# Side-chain changes in a nanobody against a B12-binding domain

The target was a B12-binding domain-containing protein from Methanosarcinaceae.

Target sequence: MSKEEMLKELSDAVISCKKDAVIAAVEKARSEGIPPAEIIEKGLAAGMNEVGILFERGKLFLPHVMMAAGAMEAGVNLLEADLPKDSVSKKLGVIVNGTV

Starting nanobody, numbered sequentially along the chain: QVQLVESGGGLVQSGDSLRLSCTASGRTSIIDIVGWYRQAPGKRRELVADIFDDGITNYADSVKGRFTISRDNTKDTVYLQMNSLKPEDTAVYYCNALILRGGEDYWGKGTQVTVSS

This is the structural model for those sequences.
Amino acid sequence: MSKEEMLKELSDAVISCKKDAVIAAVEKARSEGIPPAEIIEKGLAAGMNEVGILFERGKLFLPHVMMAAGAMEAGVNLLEADLPKDSVSKKLGVIVNGTV
Amino acid sequence: QVQLVESGGGLVQSGDSLRLSCTASGRTSIIDIVGWYRQAPGKRRELVADIFDDGITNYADSVKGRFTISRDNTKDTVYLQMNSLKPEDTAVYYCNALILRGGEDYWGKGTQVTVSS
């Protein structure tokens, strides 16, 4: 399975609100060496962005958005559990402080 | 391609019940969500109820407790049972099939529901 296919699997799992599918896709992408930041931004967050677009267009109810967010959160928590809290927070904090 | 045919609309009195049907044909296996929308004259079309491919259902606050969406497992037919109808429920009701990947959707032609007081 290619990197692009794994990232798409991540986004599709979030869009479909499949928490177990998100967890499985995160574990697979991590075991294949995809960096956590890329799993989050290009996989999980990309899926959540699509959910947001559908919601803005009136195609989804808020409970679907909340379920998708919960599925994404499960994936993010899995990645954070594997890394030292301090190092992850510092890197993300530095990036956020340096941008608009 | 997906095609949707609604039926079951009509004229009823306040407090009555009505059951709408939406039958899908074509490439129905790709549909993730079937939803009922309604549009009253001069108003925006609004999502009323939907049903996910795994059976999870959602409702607009204005119809919660009165309307029930369900699906026939042996056919590609989705129902909207509308109980305790009010004049405010008067609208054209449309069936929608949503494919979550890419956000593509398909619409039926609509069925008129009119609730007199």

All structures and binding effects described here were predicted by computation, and none was measured.

## The binder's CDR2 and its surroundings

The first variant was Tyr59Lys+Leu100Ala. In the starting design, which served as the reference, Tyr59 grazed the target's Phe61, and Leu100 lay against its Ile15 and His64. With these changes, the binder was predicted to bind less tightly. Lys59 still grazed Phe61, but Ala100 reached only Ile15, and the salt bridge from binder Asp54 to target Lys18 disappeared. Shortening the leucine may have cost hydrophobic packing, although either change could have been responsible.

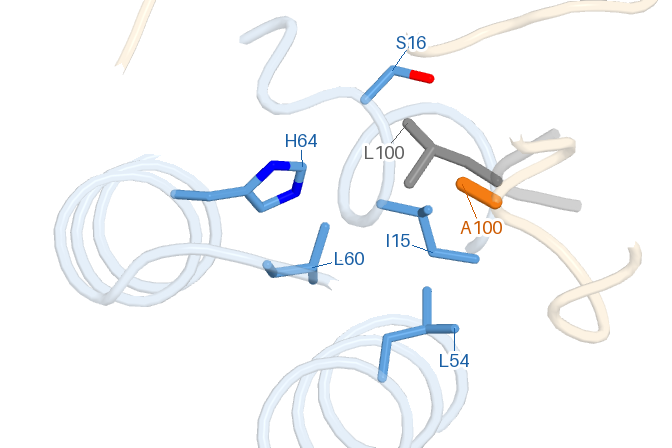
Leu100Ala near target Ile15, Leu60 and His64, with the old side chain in gray, the new one in orange and target residues in blue. Here and below, any dashes link polar atoms that lie close in one sampled model; the discussion ignores those that don't recur across predictions.

Phe52Leu+Ile56Met altered two CDR2 residues, the first resting on the target's Ser16 and His64 and the second on its Met67. Predicted binding was enhanced, and this variant became the reference. Leu52 only brushed His64, while Met56 reached both Pro63 and Met67. A flexible methionine may have followed this nonpolar surface more closely, or the smaller leucine may have eased the fit.

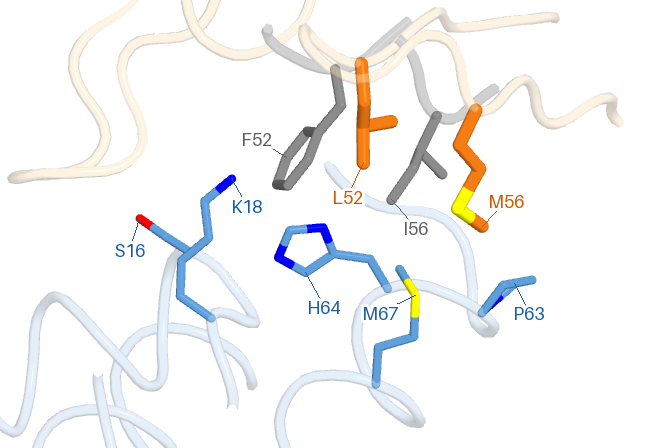
Phe52Leu and Ile56Met beside target Ser16, Pro63, His64 and Met67.

Asp50Ile replaced an acidic side chain that lay against the target's Phe61. The computed outcome, in brief, was much worse. Ile50 kept that contact and binder Ala60 joined it, but Met56, Leu100 and Arg101 lost their packing on target Pro63, His64 and Asp12, respectively. Although isoleucine might seem the natural partner for an aromatic ring, its branched bulk may have displaced the binder.

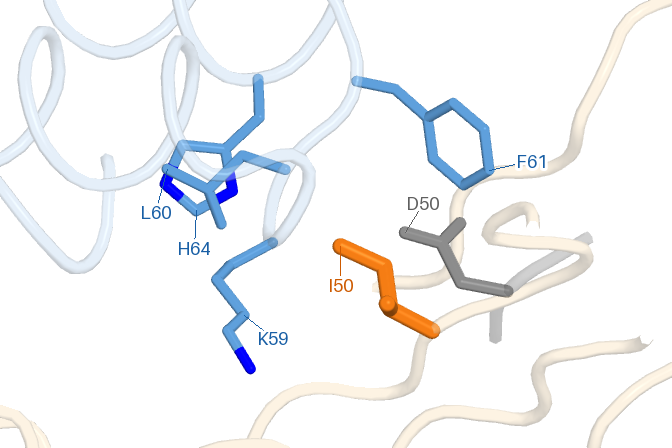
Asp50Ile with target Lys59, Leu60, Phe61 and His64.

Leu52Ser put a small polar residue where leucine had lightly touched the target's His64. This binder was expected to hold the target far less well than the reference. Ser52 made no persistent contact, and binder Leu47, Asp50 and Met56 came away from target Leu60, Phe61 and Pro63, respectively. Leu98 and Leu100 gained packing on target Lys59 and Leu60. The leucine at 52 had probably supported the surrounding interface despite its slight direct contact.

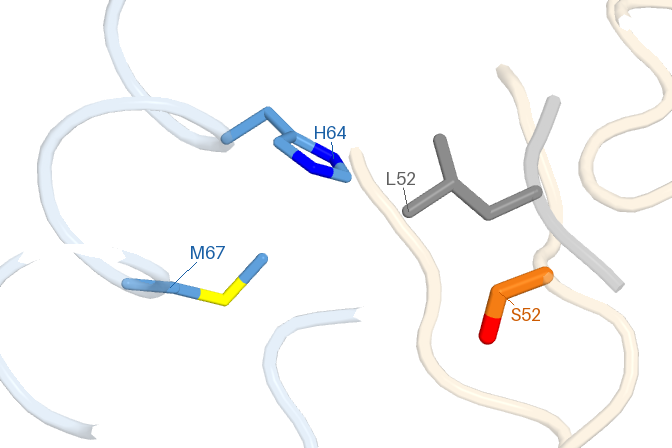
Leu52Ser near target His64 and Met67.

Asn58Lys lengthened another residue resting on the target's Phe61 and gave it a charge. The modelled binder appeared to bind less tightly. Lys58 touched Pro63 as well as Phe61, but Met56 lost Pro63, and Arg101 no longer packed against target Asp12. The lysine may simply have displaced its neighbour while bringing a charge to a nonpolar patch.

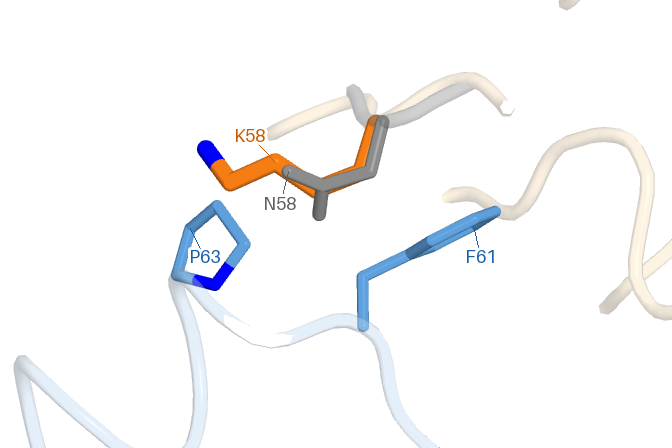
Asn58Lys beside target Phe61 and Pro63.

Asp50Asn+Met56Leu combined two conservative changes, at the contact with target Phe61 and the contact with target Pro63 and Met67. With both applied, predicted binding was reduced. Asn50 stayed on Phe61, whereas Leu56 reached only Met67. The shorter reach of leucine was a plausible cause, but it could not be separated from the loss of charge at position 50.

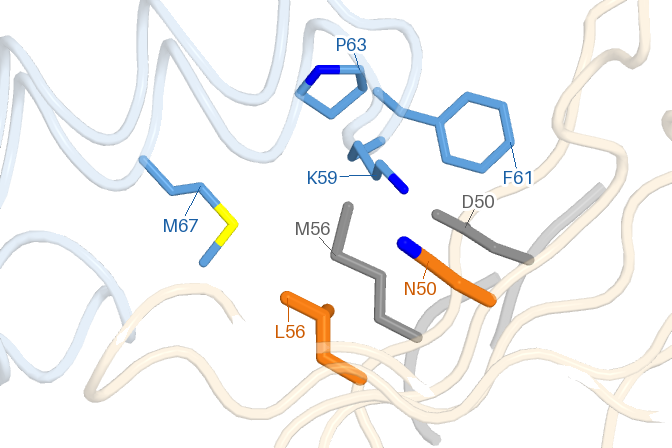
Asp50Asn and Met56Leu with target Lys59, Phe61, Pro63 and Met67.

Leu52Phe restored the original ring in place of the leucine that brushed the target's His64. In a word, the prediction was worse. Phe52 packed more fully on His64, yet Met56 lost target Pro63. This isolated a benefit of leucine over phenylalanine when Met56 was present. Together with the serine result, it suggested that position 52 suited a hydrophobic side chain of intermediate size.

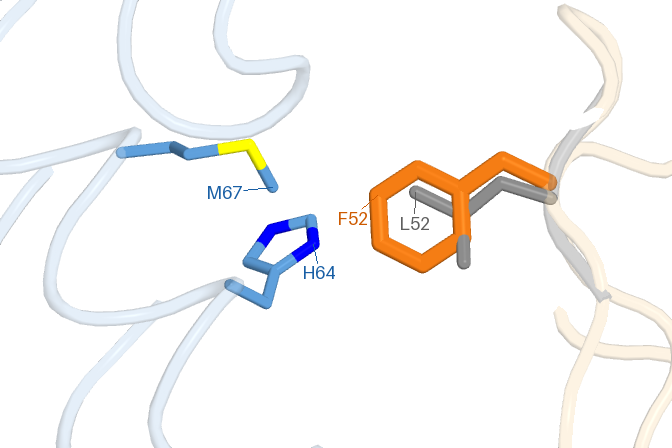
Leu52Phe near target His64 and Met67.

## The surface around target Lys59, Leu60 and His64

Leu98Ile+Gly103Leu altered two CDR3 residues with marginal contacts, Leu98 to the target's Lys59 and Leu60, and Gly103 to its Leu54. The resulting binder was predicted to hold the target far less well than the reference. No reliable bound arrangement emerged, so new contacts could not be assigned. Branching close to the backbone at 98, or the loss of a flexible glycine, might have distorted the loop.

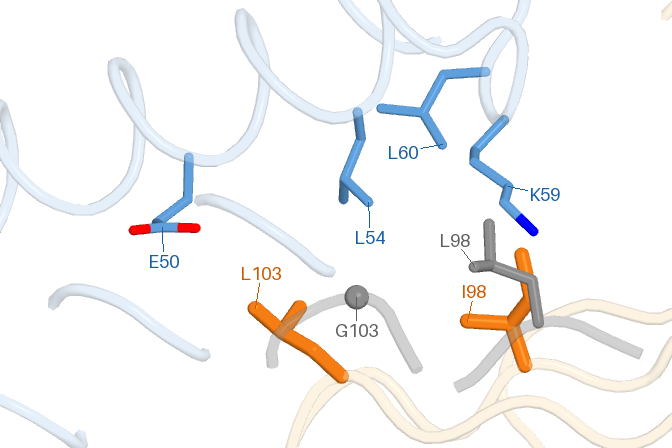
Leu98Ile and Gly103Leu with target Glu50, Leu54, Lys59 and Leu60.

In Ile33Met+Leu98Asn, the same leucine was changed together with a CDR1 isoleucine that skimmed the target's Leu60 and His64. Binding appeared much weaker in the prediction, and the binder's placement was uncertain. A longer residue at 33 could have crowded the interface, and a polar amide at 98 could have been a poor neighbour for Leu60, but neither idea could be checked against contacts.

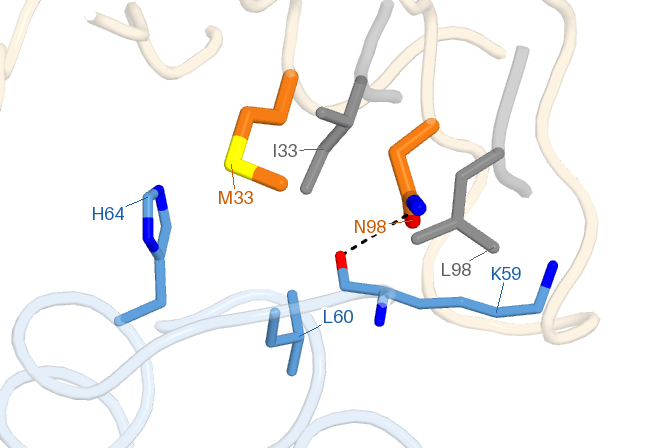
Ile33Met and Leu98Asn near target Lys59, Leu60 and His64.

Leu100Ile+Asp105Ser changed the leucine lying on the target's Ile15 and His64, and the aspartate that formed a salt bridge with its Lys59. Computed binding was sharply reduced, with no trustworthy model of the complex. Serine cannot form a salt bridge, and isoleucine distributes its bulk differently from leucine, so either change might have removed an anchor.

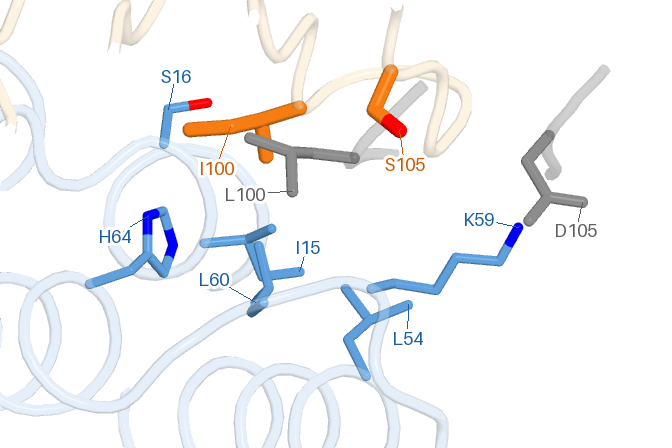
Leu100Ile and Asp105Ser with target Ile15, Lys59, Leu60 and His64.

Ile33Ala trimmed the residue that skimmed the target's Leu60 and His64 to a methyl group. The predicted outcome was better, and this variant became the reference. Ala33 had no lasting contact of its own, but Leu98 now packed against target Lys59, and Gly103 made a backbone hydrogen bond to the same lysine. Removing bulk from CDR1 probably allowed CDR3 to settle closer to the target.

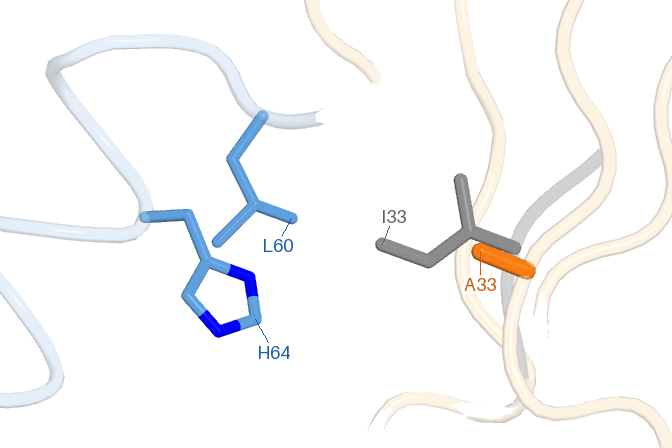
Ile33Ala near target Leu60 and His64.

Leu52His+Asn58Arg replaced the leucine near the target's His64 and the asparagine on its Phe61. This binder was expected to hold the target far less well than the new reference, and it could not be positioned with confidence. A polar ring at 52 and a long cation at 58 both resembled earlier unfavourable changes, although their separate effects remained unknown.

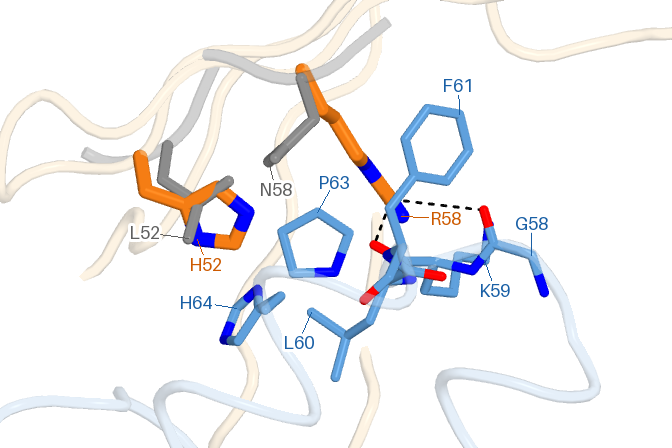
Leu52His and Asn58Arg with target Leu60, Phe61, Pro63 and His64.

Leu100Ala+Asp105Ser again altered the packing on target Ile15 and His64 together with the salt bridge to target Lys59. The binder was predicted to bind much less tightly, and no dependable complex was obtained. Both variants containing Ser105 had now fared very poorly. This was consistent with an important salt bridge but did not establish it, since both also lacked Leu100.

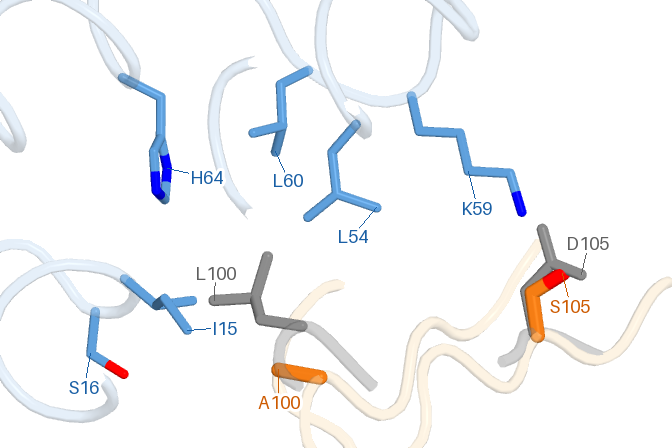
Leu100Ala and Asp105Ser, laid onto the reference's pose, with target Ile15, Lys59, Leu60 and His64.

## Contacts with target Asp12, Ile15 and Phe61

Tyr59Trp+Arg101Trp introduced two large rings. Tyr59 had grazed the target's Phe61, while Arg101 had formed a salt bridge with its Asp12, despite lying near the like charge of its Lys8. Predicted binding was greatly reduced. Trp59 still only grazed Phe61, and Trp101 lay against target Ser11, Ile15 and Glu50. The new packing may not have made up for the lost ion pair, though the change at 59 could also have contributed.

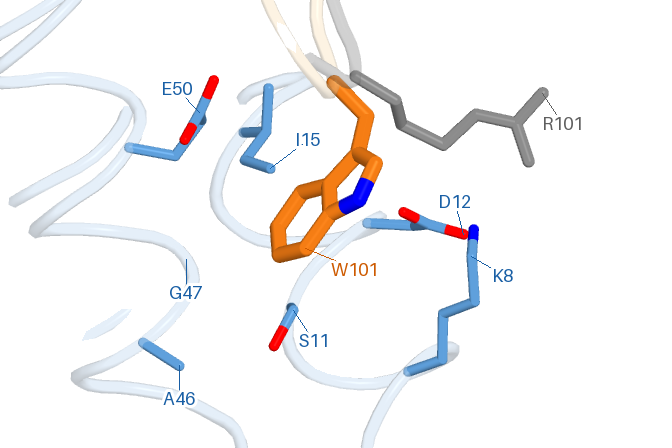
Arg101Trp among target Lys8, Ser11, Asp12, Ile15 and Glu50.

Tyr59Leu+Gly102Leu placed leucines at two sites that had scarcely met the target, near its Phe61 and Glu50, respectively. The computed outcome was much worse, and the binding arrangement was left unresolved. Those faint original contacts did not explain the loss. Both residues may have mattered more for the binder's own shape, with glycine allowing a turn that leucine resisted.

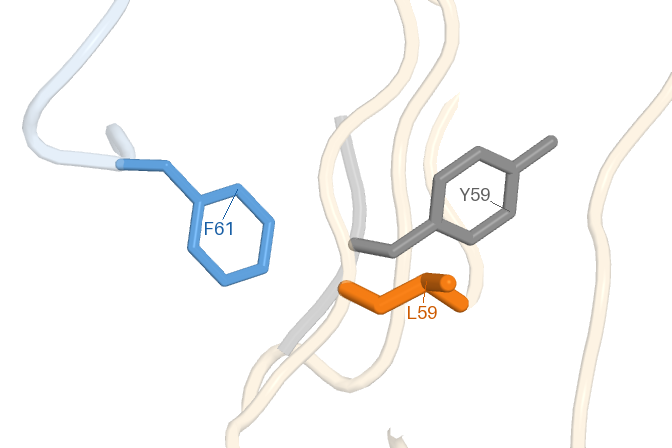
Tyr59Leu near target Phe61.

Tyr59Pro changed the tyrosine at the edge of the target's Phe61 on its own. This binder was predicted to hold the target far less well than the reference. Pro59 remained in faint contact, and binder Leu52 and Ala60 gained packing on target His64 and Phe61, respectively, but the hydrogen bond from Gly103 to target Lys59 was lost. Proline may have disturbed the strand, and the poor results of every variant lacking Tyr59 suggested a structural role for the tyrosine itself.

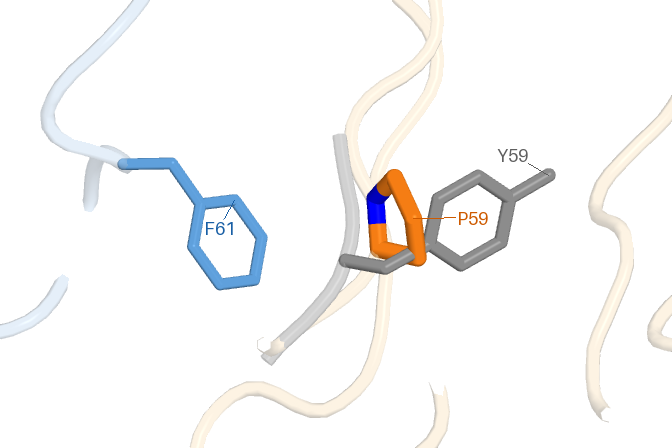
Tyr59Pro near target Phe61.

Leu98Val+Leu100Gln changed both CDR3 leucines, which lay against the target's Lys59 and against its Ile15 and His64, respectively. The modelled binder appeared to bind far less tightly and had no reliable placement. Valine shortened one hydrophobic side chain and glutamine made the other polar, so either could have undermined the loop's packing.

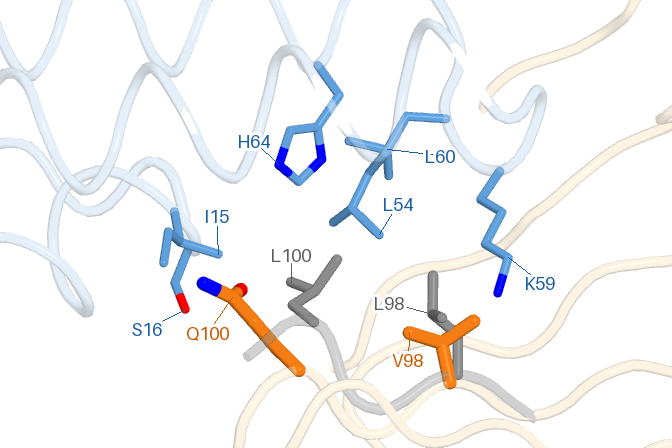
Leu98Val and Leu100Gln, laid onto the reference's pose, with target Ile15, Lys59, Leu60 and His64.

Asn58Pro replaced the asparagine resting on the target's Phe61. With this change, predicted binding was reduced. Pro58 touched target Phe61, Pro63 and His64, and binder Leu52 and Ala60 gained packing on His64 and Phe61, respectively. Leu100, however, exchanged His64 for target Leu54. As with lysine at this position, the added contacts may have come at the expense of a neighbour's fit.

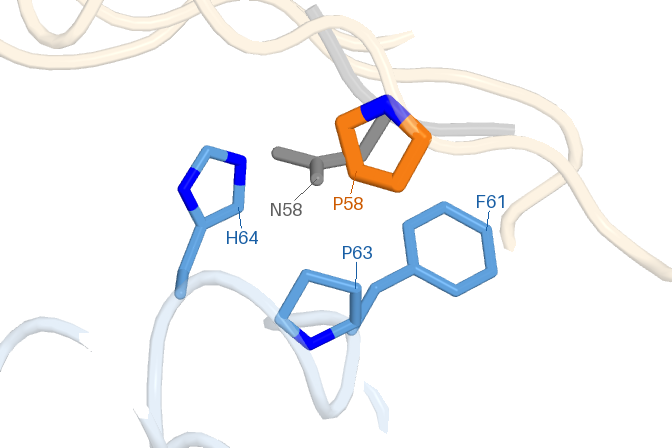
Asn58Pro beside target Phe61, Pro63 and His64.

## The interface as a whole

The best design carried Ile33Ala+Phe52Leu+Ile56Met. It was predicted to bind far better than the starting nanobody, and its interface was modelled with confidence. In that model, Met56 lay on target His64 and Met67, so its earlier contact with Pro63 did not appear essential.

Final sequence: QVQLVESGGGLVQSGDSLRLSCTASGRTSIIDAVGWYRQAPGKRRELVADILDDGMTNYADSVKGRFTISRDNTKDTVYLQMNSLKPEDTAVYYCNALILRGGEDYWGKGTQVTVSS

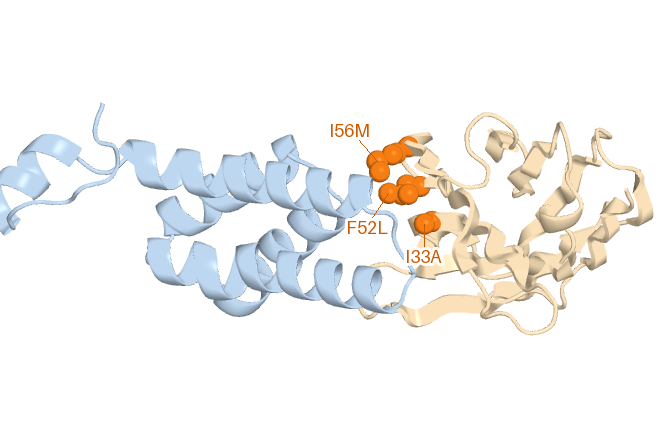
The final complex, with the target in pale blue, the binder in pale orange and the side chains that differ from the start as orange spheres.

The predictions favoured a binder that covered the target's Lys59, Leu60 and Phe61 without crowding them. Framework Leu47, which was never varied, touched all three, and the compact polar residues Asp50 and Asn58 rested on Phe61. Target Lys59 was engaged by packing from Leu98, a backbone hydrogen bond from Gly103 and a salt bridge from Asp105. Along the helices, the favoured design offered hydrophobic Leu100 to target Ile15 and His64, flexible Met56 to His64 and Met67, and positively charged Arg101 to Asp12. Support for the individual CDR3 residues was less direct, because they were only changed in pairs.

At binder positions with little direct contact, the predictions favoured a small residue at 33, a medium hydrophobic one at 52, and retention of Tyr59 and the glycines at 102 and 103. They argued against isoleucine at 50, serine or a ring at 52, long cations at 58, proline at 58 or 59, and changes that sacrificed the CDR3 leucines or salt bridges. Additional contacts often accompanied weaker predicted binding, whereas removing bulk at position 33 improved it.